# Editing a nanobody against a type II methyltransferase

The target is a type II methyltransferase.

Target sequence: MMLPQNKIIHGDCIEILKNFPDNSFDLIFADPPYNLQLPQNRKLLRENGTEVIPVNDEWDKFESYEDYDNFTENWIKECQRVLKPTGTIWVMGMYHNIFRVGKIMQDLGLWFLNDVIWIKIDAMPNFNGRRFTNNHETLIWAVKNKNCKNYTFNNEFLKQMNGGEQMKDTDWVFKICRGPERLKDENGIKAHPTQKPFKLIQQVLLSASKKGDIVLDPFLGSGTTAVVANVLDRKWIGIEKEKKYVDLANNRVKNYENK

Starting nanobody: DVQLVESGGGLVQAGGSLRLSCAASGFNLSNTFMYWGRQAPGKGREWVSFILEILGLTAYASSVKGRFTISRDNAKNTLYLQMNNLKPEDTALYYCAKRDGNDVNEPLSWGQGTQVTVSS

Predicted starting complex, target first:
Amino acid sequence: MMLPQNKIIHGDCIEILKNFPDNSFDLIFADPPYNLQLPQNRKLLRENGTEVIPVNDEWDKFESYEDYDNFTENWIKECQRVLKPTGTIWVMGMYHNIFRVGKIMQDLGLWFLNDVIWIKIDAMPNFNGRRFTNNHETLIWAVKNKNCKNYTFNNEFLKQMNGGEQMKDTDWVFKICRGPERLKDENGIKAHPTQKPFKLIQQVLLSASKKGDIVLDPFLGSGTTAVVANVLDRKWIGIEKEKKYVDLANNRVKNYENK
Amino acid sequence: DVQLVESGGGLVQAGGSLRLSCAASGFNLSNTFMYWGRQAPGKGREWVSFILEILGLTAYASSVKGRFTISRDNAKNTLYLQMNNLKPEDTALYYCAKRDGNDVNEPLSWGQGTQVTVSS
């Protein structure tokens, strides 16, 4: 089956991935559900006294850790199958899920290259005062298996980005999406609850892919991966379960095509 | 057809400033890797700075960081290099260029260059 290119596919990623051939993608960037829930009977207040509305989206709910692990193993197994021996996979998470994701990836035989830490500038404070501010997310960077040694790492370009000196370390400091970059609906409310910044995705693609490489995002969301891949002349496929986010992402890509 | 025309060079004393311009035609400036490079007498061409405007990405060689600023004006389809606190070792023929991607070994399309001479 030939891969559609530069397309967003509406559907469940596990079912869609089964239709793709083995060894067909050069880079996979995945930002799966984090299984994030806040207690519904608590009120969270900003410094100015306004109420913070908790996240309660259906797509981030799982009944048990076993359900989450089964979901996680299923999509990672398909991603491993479709990943080229020269390709790499990047999986995002945070403390709710990343340790489980990492264990499952290793059990499936993926070989870790790095655990990269995105340090978020302006992370939301802990309003209850019972924990530290959670100011980072993790990206696991891996190859298909331990024998895969010919993956892309653009060392000389990364040195050039750093003034010709040392390569960038695994602690990546970027702002969260704010201001003009943040997508908003017709009522001025954020269009996607977990939009990722362009600088994060561009660092991934510039580090680990080349022009013409085929990029997959099985949890596309607001379309950041599609936009960045498209601008950098990668071929790309995004998968998104929610129609409204498919529409949002298609509009984003179209807005950048003629710039 | 792709055309890149540099201007704004000249003779300047050490510590001075110049702004170079690169008028571009035949392509979209904002979604292309754009470079400034330079070539001192008897030496190879070296990169100085680059920009990919659509993603807000800029970088500088360590020898010029903090002194040079790359920018653009989309209405004029023009790339700029603001050069401050110039030193005699900045003396070179300065080129603007475009590149198709992030492979430093891929060919660049260069302009004809503008001479910058910094006297001690």
């Amino acid at each position: 089956m030939m891969l559609p290119q530069n397309k967003i596919i509406h559907g469940d990623c596990i079912e869609i991935l089964k239709n793709f051939p083995d060894n067909s993608f050069d880079l996979i960037f995945a930002d799966p559900p984090y299984n994030l829930q806040l207690p519904q009977n608590r009120k969270l207040l900003r410094e100015n006294g306004t109420e913070v509305i908790p996240v309660n989206d259906e797509w981030d709910k799982f009944e048990s850790y076993e359900d989450y692990d089964n979901f996680t193993e299923n999509w990672i197994k398909e991603c491993q199958r479709v990943l080229k021996p020269t390709g790499t996979i990047w999986v995002m998470g945070m403390y709710h899920n990343i340790f489980r994701v990492g264990k499952i990836m290793q059990d499936l035989g993926l070989w870790f290259l790095n655990d990269v830490i995105w340090i978020k500038i302006d992370a939301m404070p802990n309003f209850n005062g019972r924990r530290f501010t959670n100011n980072h997310e993790t990206l696991i960077w891996a190859v298909k298996n331990k024998n895969c040694k010919n993956y892309t790492f653009n060392n000389e370009f990364l040195k050039q980005m750093n003034g010709g000196e040392q390569m960038k370390d695994t602690d990546w400091v970027f702002k969260i999406c704010r201001g003009p970059e943040r997508l908003k609906d017709e009522n001025g409310i954020k269009a996607h609850p977990t939009q990722k910044p362009f600088k994060l995705i561009q660092q991934v693609l510039l580090s680990a892919s080349k022009k013409g490489d085929i990029v997959l995002d099985p949890f596309l969301g607001s379309g950041t991966t599609a936009v960045v891949a498209n601008v950098l002349d990668r071929k790309w496929i995004g998968i998104e379960k929610e129609k409204k986010y498919v529409d949002l992402a298609n509009n984003r890509v179209k807005n950048y095509e003629n710039k | 057809d792709v055309q890149l025309v540099e201007s704004g060079g000249g003779l300047v004393q050490a510590g001075g400033s110049l702004r170079l311009s690169c008028a571009a035609s035949g392509f979209n400036l904002s979604n292309t890797f754009m470079y400034w490079g330079r070539q001192a007498p008897g030496k190879g061409r070296e990169w100085v700075s680059f920009i990919l405007e659509i993603l807000g990405l800029t970088a500088y060689a360590s020898s010029v960081k903090g002194r040079f600023t790359i920018s653009r004006d989309n209405a004029k389809n023009t790339l700029y290099l603001q050069m401050n606190n110039l030193k005699p070792e900045d003396t070179a023929l300065y080129y603007c260029a475009k590149r198709d991607g992030n492979d430093v070994n891929e060919p660049l399309s260069w302009g004809q260059g503008t001479q910058v001479t910094v006297s001690s």

All structures and binding effects here are predictions, not measurements, and may be mistaken.

## Aspartate 100 to tryptophan

The binder's Asp100 (numbered sequentially along the chain) sits in CDR3 and forms a salt bridge with target Lys211. With tryptophan there, predicted binding is essentially unchanged, and the starting design remains the incumbent.

Trp100 finds no lasting partner, but binder Asn102 adds contacts with target Val231, Leu232 and Arg234, which may offset the lost salt bridge.

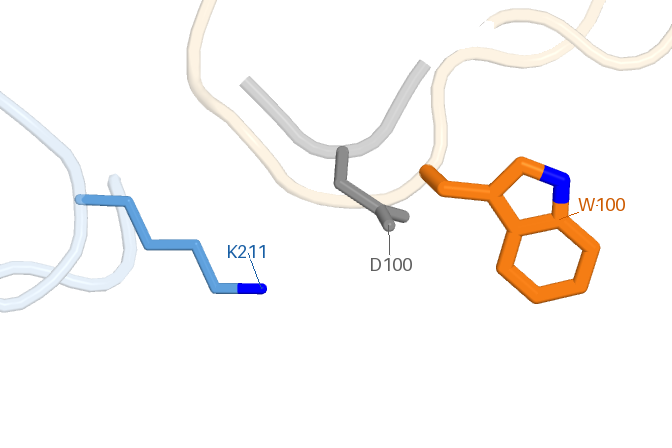
Aspartate 100 to tryptophan near target Lys211, with the old side chain gray, the new one orange and the target blue. Throughout, dashed lines are the polar contacts of just the one model drawn; a bond that most other predictions lack is treated as absent in the text.

## Asparagine 31 to arginine

Asn31, in the binder's CDR1, has no consistent contact with the target. Arginine improves predicted binding, and this design becomes the incumbent.

Arg31 hydrogen-bonds to the backbone of target Tyr256 and Lys259, while the backbone of binder Gly101 bonds to target Lys211. A long, positive side chain probably suits the exposed carbonyls where the target's last helix ends.

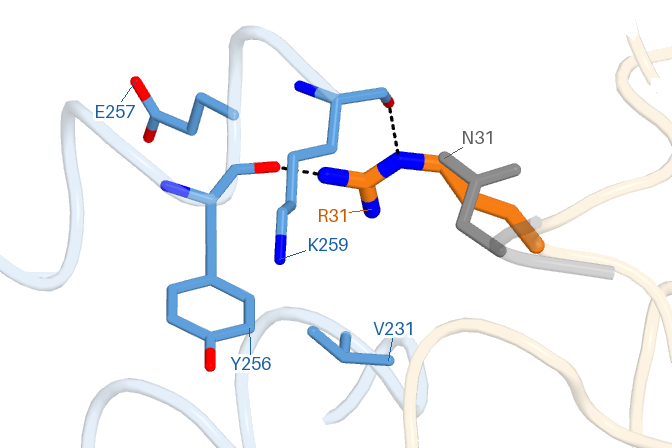
Asparagine 31 to arginine, with target Val231, Tyr256, Glu257 and Lys259.

## Glycine 101 to leucine

In CDR3, binder Gly101 makes that backbone hydrogen bond to target Lys211. Leucine brings a large predicted loss and is dropped.

The model cannot place this binder reliably, so its contacts are unknown. The loop may need glycine's small size or flexibility.

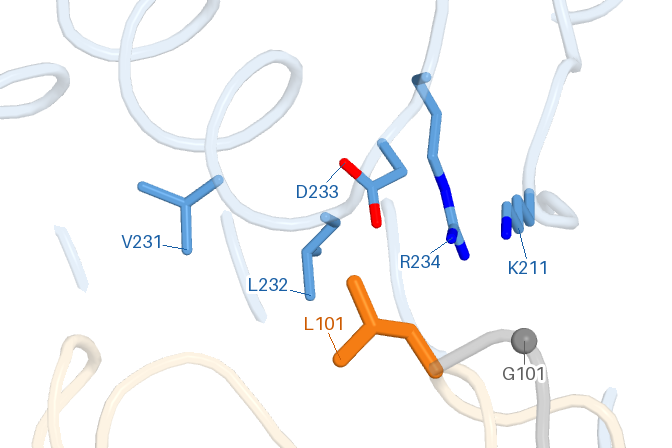
Glycine 101 to leucine, overlaid on the incumbent's pose near target Lys211 and Val231 through Arg234.

## Serine 30 to asparagine

The binder's Ser30, in CDR1, has no regular partner on the target. Asparagine is predicted to be beneficial and is carried forward.

Asn30 only grazes target Lys259. Elsewhere, binder Phe33 now meets target Leu206, and binder Trp47 meets target Gly164, so the benefit may be indirect.

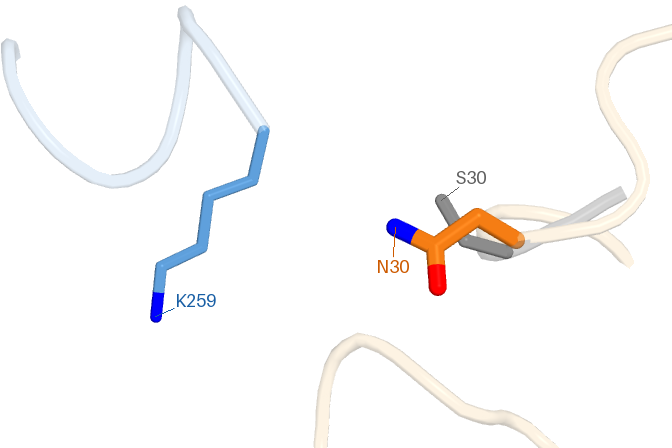
Serine 30 to asparagine, beside target Lys259.

## Leucine 29 to phenylalanine

Leu29, also in the binder's CDR1, makes no sustained contact with the target. The phenylalanine design is predicted to bind worse, so leucine stays.

Phe29 does not engage the target either, and binder Phe33, Trp47 and Phe50 lose their respective contacts with target Leu206, Gly164 and Met161. The larger ring may disturb how the loop sits.

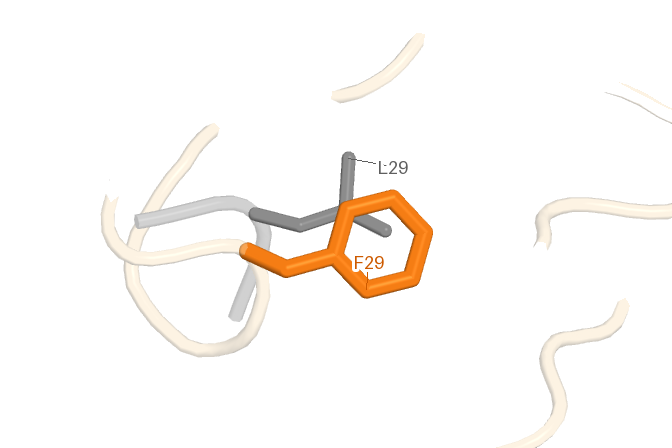
Leucine 29 to phenylalanine, with no target residue near enough to show.

## Leucine 57 to phenylalanine

In CDR2, binder Leu57 rests against target Met161. Phenylalanine sharply reduces predicted binding, and the incumbent stands.

The ring reaches target Met161, Gln202 and Leu206, but binder Tyr35 loses its hydrogen bond and packing with target Gln160. Making room for the ring may cost more than the added contacts return.

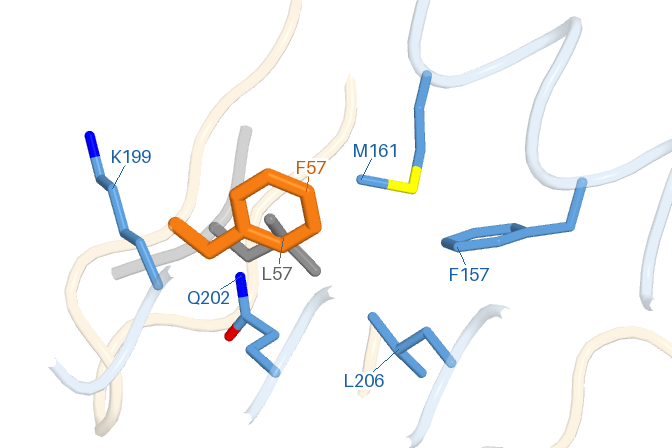
Leucine 57 to phenylalanine, among target Phe157, Met161, Lys199, Gln202 and Leu206.

## Arginine 99 to lysine

Binder Arg99, in CDR3, just brushes target Gln160. Lysine yields a predicted gain and joins Arg31 and Asn30 in the incumbent.

Lys99 has no persistent target contact, so the contacts leave this gain unexplained. A slimmer group of the same charge may fit the loop better.

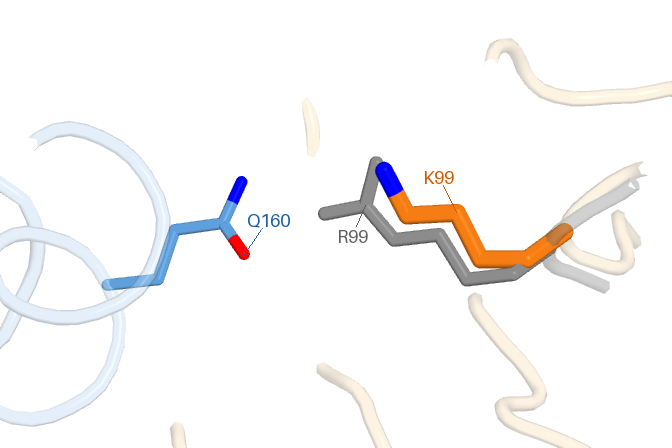
Arginine 99 to lysine, near target Gln160.

## Tyrosine 35 to glutamine

Tyr35, in the binder's CDR1, lies against target Gln160 and hydrogen-bonds to it. By the model, the glutamine design is less likely to bind, and it is set aside.

Gln35 hardly reaches that partner. Binder Phe33 also parts from target Phe157, and binder Phe50 from target Gln160, suggesting that tyrosine supports its aromatic neighbors.

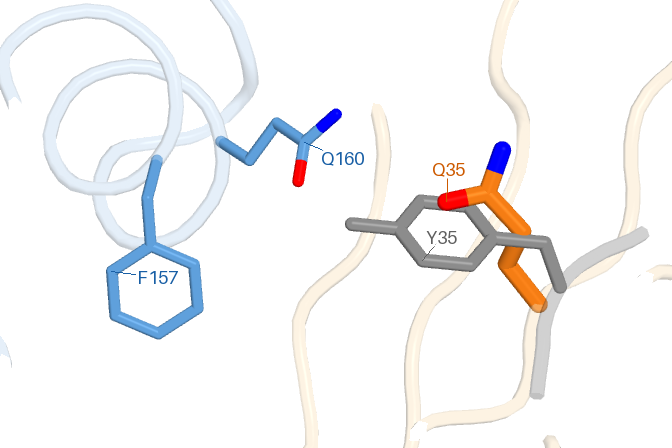
Tyrosine 35 to glutamine, with target Phe157 and Gln160.

## Valine 104 to tyrosine

The binder's Val104, in CDR3, nestles against target Asn154 and Phe157. Tyrosine is predicted to be deleterious and is not kept.

Tyr104 touches target Glu156, Phe157 and Gln160, and the binder gains contacts near the target's C-terminus. However, binder Gly101 loses its bond to target Lys211, perhaps because the bulky ring displaces CDR3.

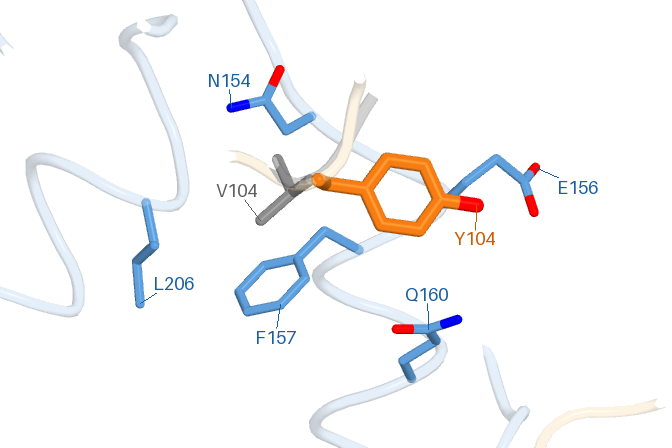
Valine 104 to tyrosine, with target Asn154, Glu156, Phe157, Gln160 and Leu206.

## Asparagine 105 to serine

Binder Asn105, in CDR3, hydrogen-bonds to target Asn154. Predicted binding is reduced with serine, so the incumbent holds.

Ser105 only skims target Asn154 and Lys210. Although still polar, it is probably too short to keep the bond.

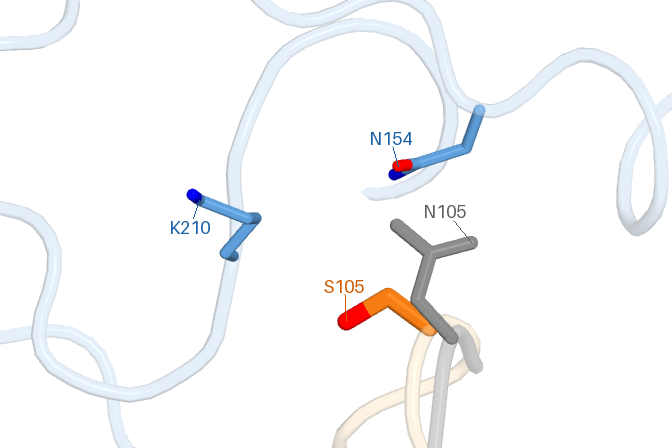
Asparagine 105 to serine, beside target Asn154 and Lys210.

## Arginine 31 to asparagine

In the incumbent's CDR1, Arg31 bonds to the backbone of target Tyr256, Glu257 and Lys259. Restoring asparagine causes a large predicted loss, and arginine stays.

Asn31 keeps none of those bonds. This agrees with the earlier comparison and suggests that Asn30 and Lys99 cannot make up for arginine's absence.

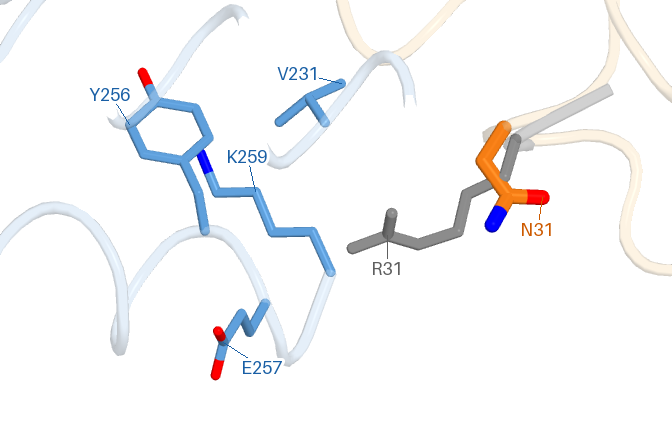
Arginine 31 to asparagine, with target Val231, Tyr256, Glu257 and Lys259.

## Asparagine 105 to phenylalanine

This edit puts an aromatic ring in place of the CDR3 amide that bonds to target Asn154. The design is predicted to bind far worse and is discarded.

Phe105 leans on target Asn154 and Lys210, but its ring cannot form the hydrogen bond. Together with the serine design, this suggests that the position needs both reach and polarity.

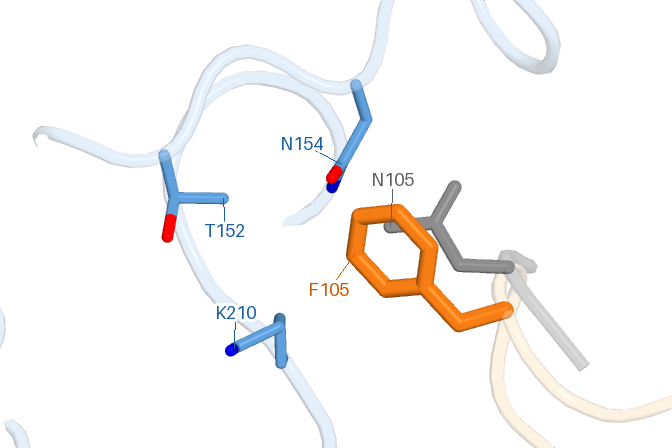
Asparagine 105 to phenylalanine, near target Thr152, Asn154 and Lys210.

## Leucine 57 to proline

Leu57, in the incumbent's CDR2, now touches both Met161 and Gln202 of the target. Proline is predicted to be strongly deleterious, so leucine remains.

Pro57 keeps only the Gln202 contact. Binder Leu52 and Glu53 gain packing, while binder Phe33, Tyr35 and Leu55 each lose some. Proline's rigid backbone may reshape the loop, and both replacements at this position loosen the contact between binder Tyr35 and target Gln160.

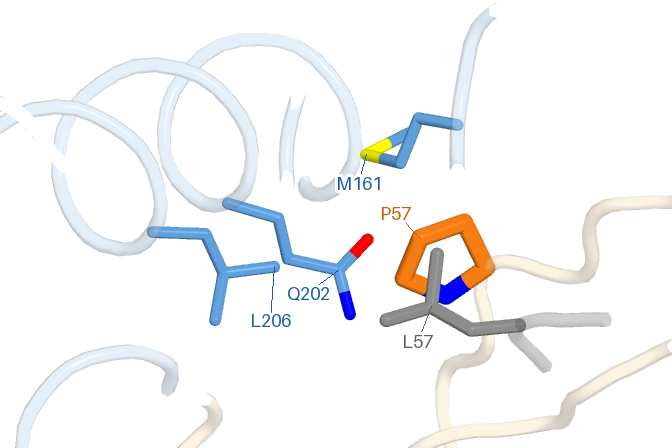
Leucine 57 to proline, with target Met161, Gln202 and Leu206.

## Arginine 31 to glutamate

Here the charge is reversed on binder Arg31, which bonds to the backbone of target Tyr256, Glu257 and Lys259. Predicted binding is greatly reduced, and the edit is dropped.

Glu31 makes only glancing contact with target Lys259. A carboxylate cannot donate hydrogen bonds to carbonyls, and the negative end of the helix probably repels it.

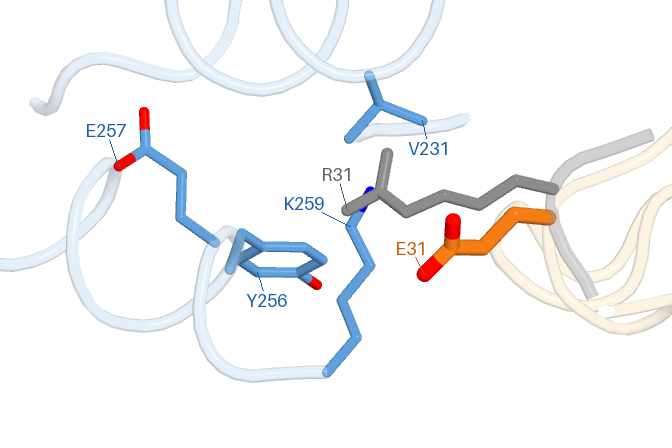
Arginine 31 to glutamate, with target Val231, Tyr256, Glu257 and Lys259.

## Arginine 31 to tyrosine

Tyrosine puts a neutral hydrogen-bond donor where binder Arg31 holds the target's C-terminal backbone. By the model, this design is much less likely to bind, and the incumbent is retained.

Tyr31 does bond to the backbone of target Tyr256 and Glu257, and lies against both and Asn258. Backbone bonding alone therefore seems insufficient: arginine's charge, or its bond to target Lys259, may be what matters.

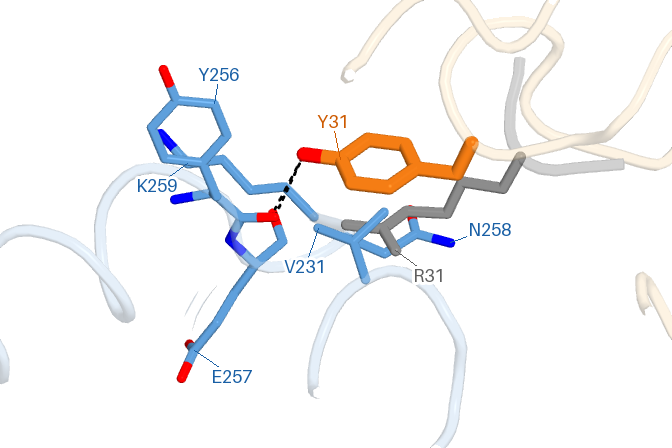
Arginine 31 to tyrosine, with target Val231 and Tyr256 through Lys259.

## Asparagine 102 to aspartate

Binder Asn102, in CDR3, lightly touches target Lys211. Aspartate produces a large predicted loss and is not adopted.

Asp102 sits against target Asp233, and binder Gly101 loses its bond to target Lys211. Repulsion between the two carboxylates is a likely cause.

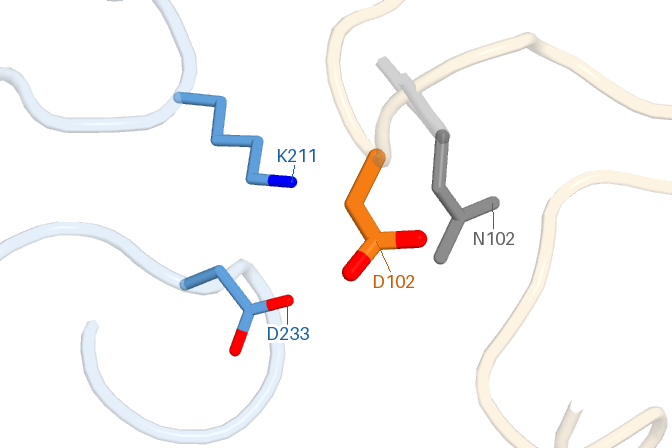
Asparagine 102 to aspartate, near target Lys211 and Asp233.

## The final design and what the predictions favor

The best design carries three edits: serine 30 to asparagine, asparagine 31 to arginine and arginine 99 to lysine. It is predicted to bind far better than the start, with moderate confidence in the modelled interface.

Final nanobody: DVQLVESGGGLVQAGGSLRLSCAASGFNLNRTFMYWGRQAPGKGREWVSFILEILGLTAYASSVKGRFTISRDNAKNTLYLQMNNLKPEDTALYYCAKKDGNDVNEPLSWGQGTQVTVSS

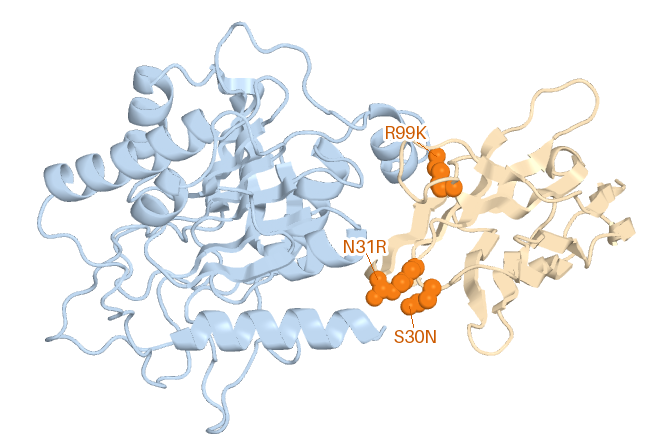
The final complex, with the target pale blue, the binder pale orange and the edited side chains as orange spheres.

The predictions favor an aromatic center, with binder Phe33, Tyr35, Trp47 and Phe50 covering target Phe157, Gln160 and Met161. Beside it, the binder's aliphatic Ile54, Leu55 and Leu57 fit a surface that includes target Met161, Gln202, Val231 and Leu232.

Around this center, they favor specific polar partners: arginine at binder position 31 for the target's C-terminal backbone, glycine at 101 for target Lys211, and asparagine at 105 for target Asn154. Binder Asp103 adds a salt bridge to target Arg234, though no edit tests it. Binder Asn30 and Lys99 are preferred despite little direct contact.

In the binder, the predictions disfavor extra bulk at 29, 57, 101 and 104, proline at 57, and negative charge at 31 or 102. They also argue against giving up the ring at 35 or the amide at 105, and against adding packing at the expense of established hydrogen bonds.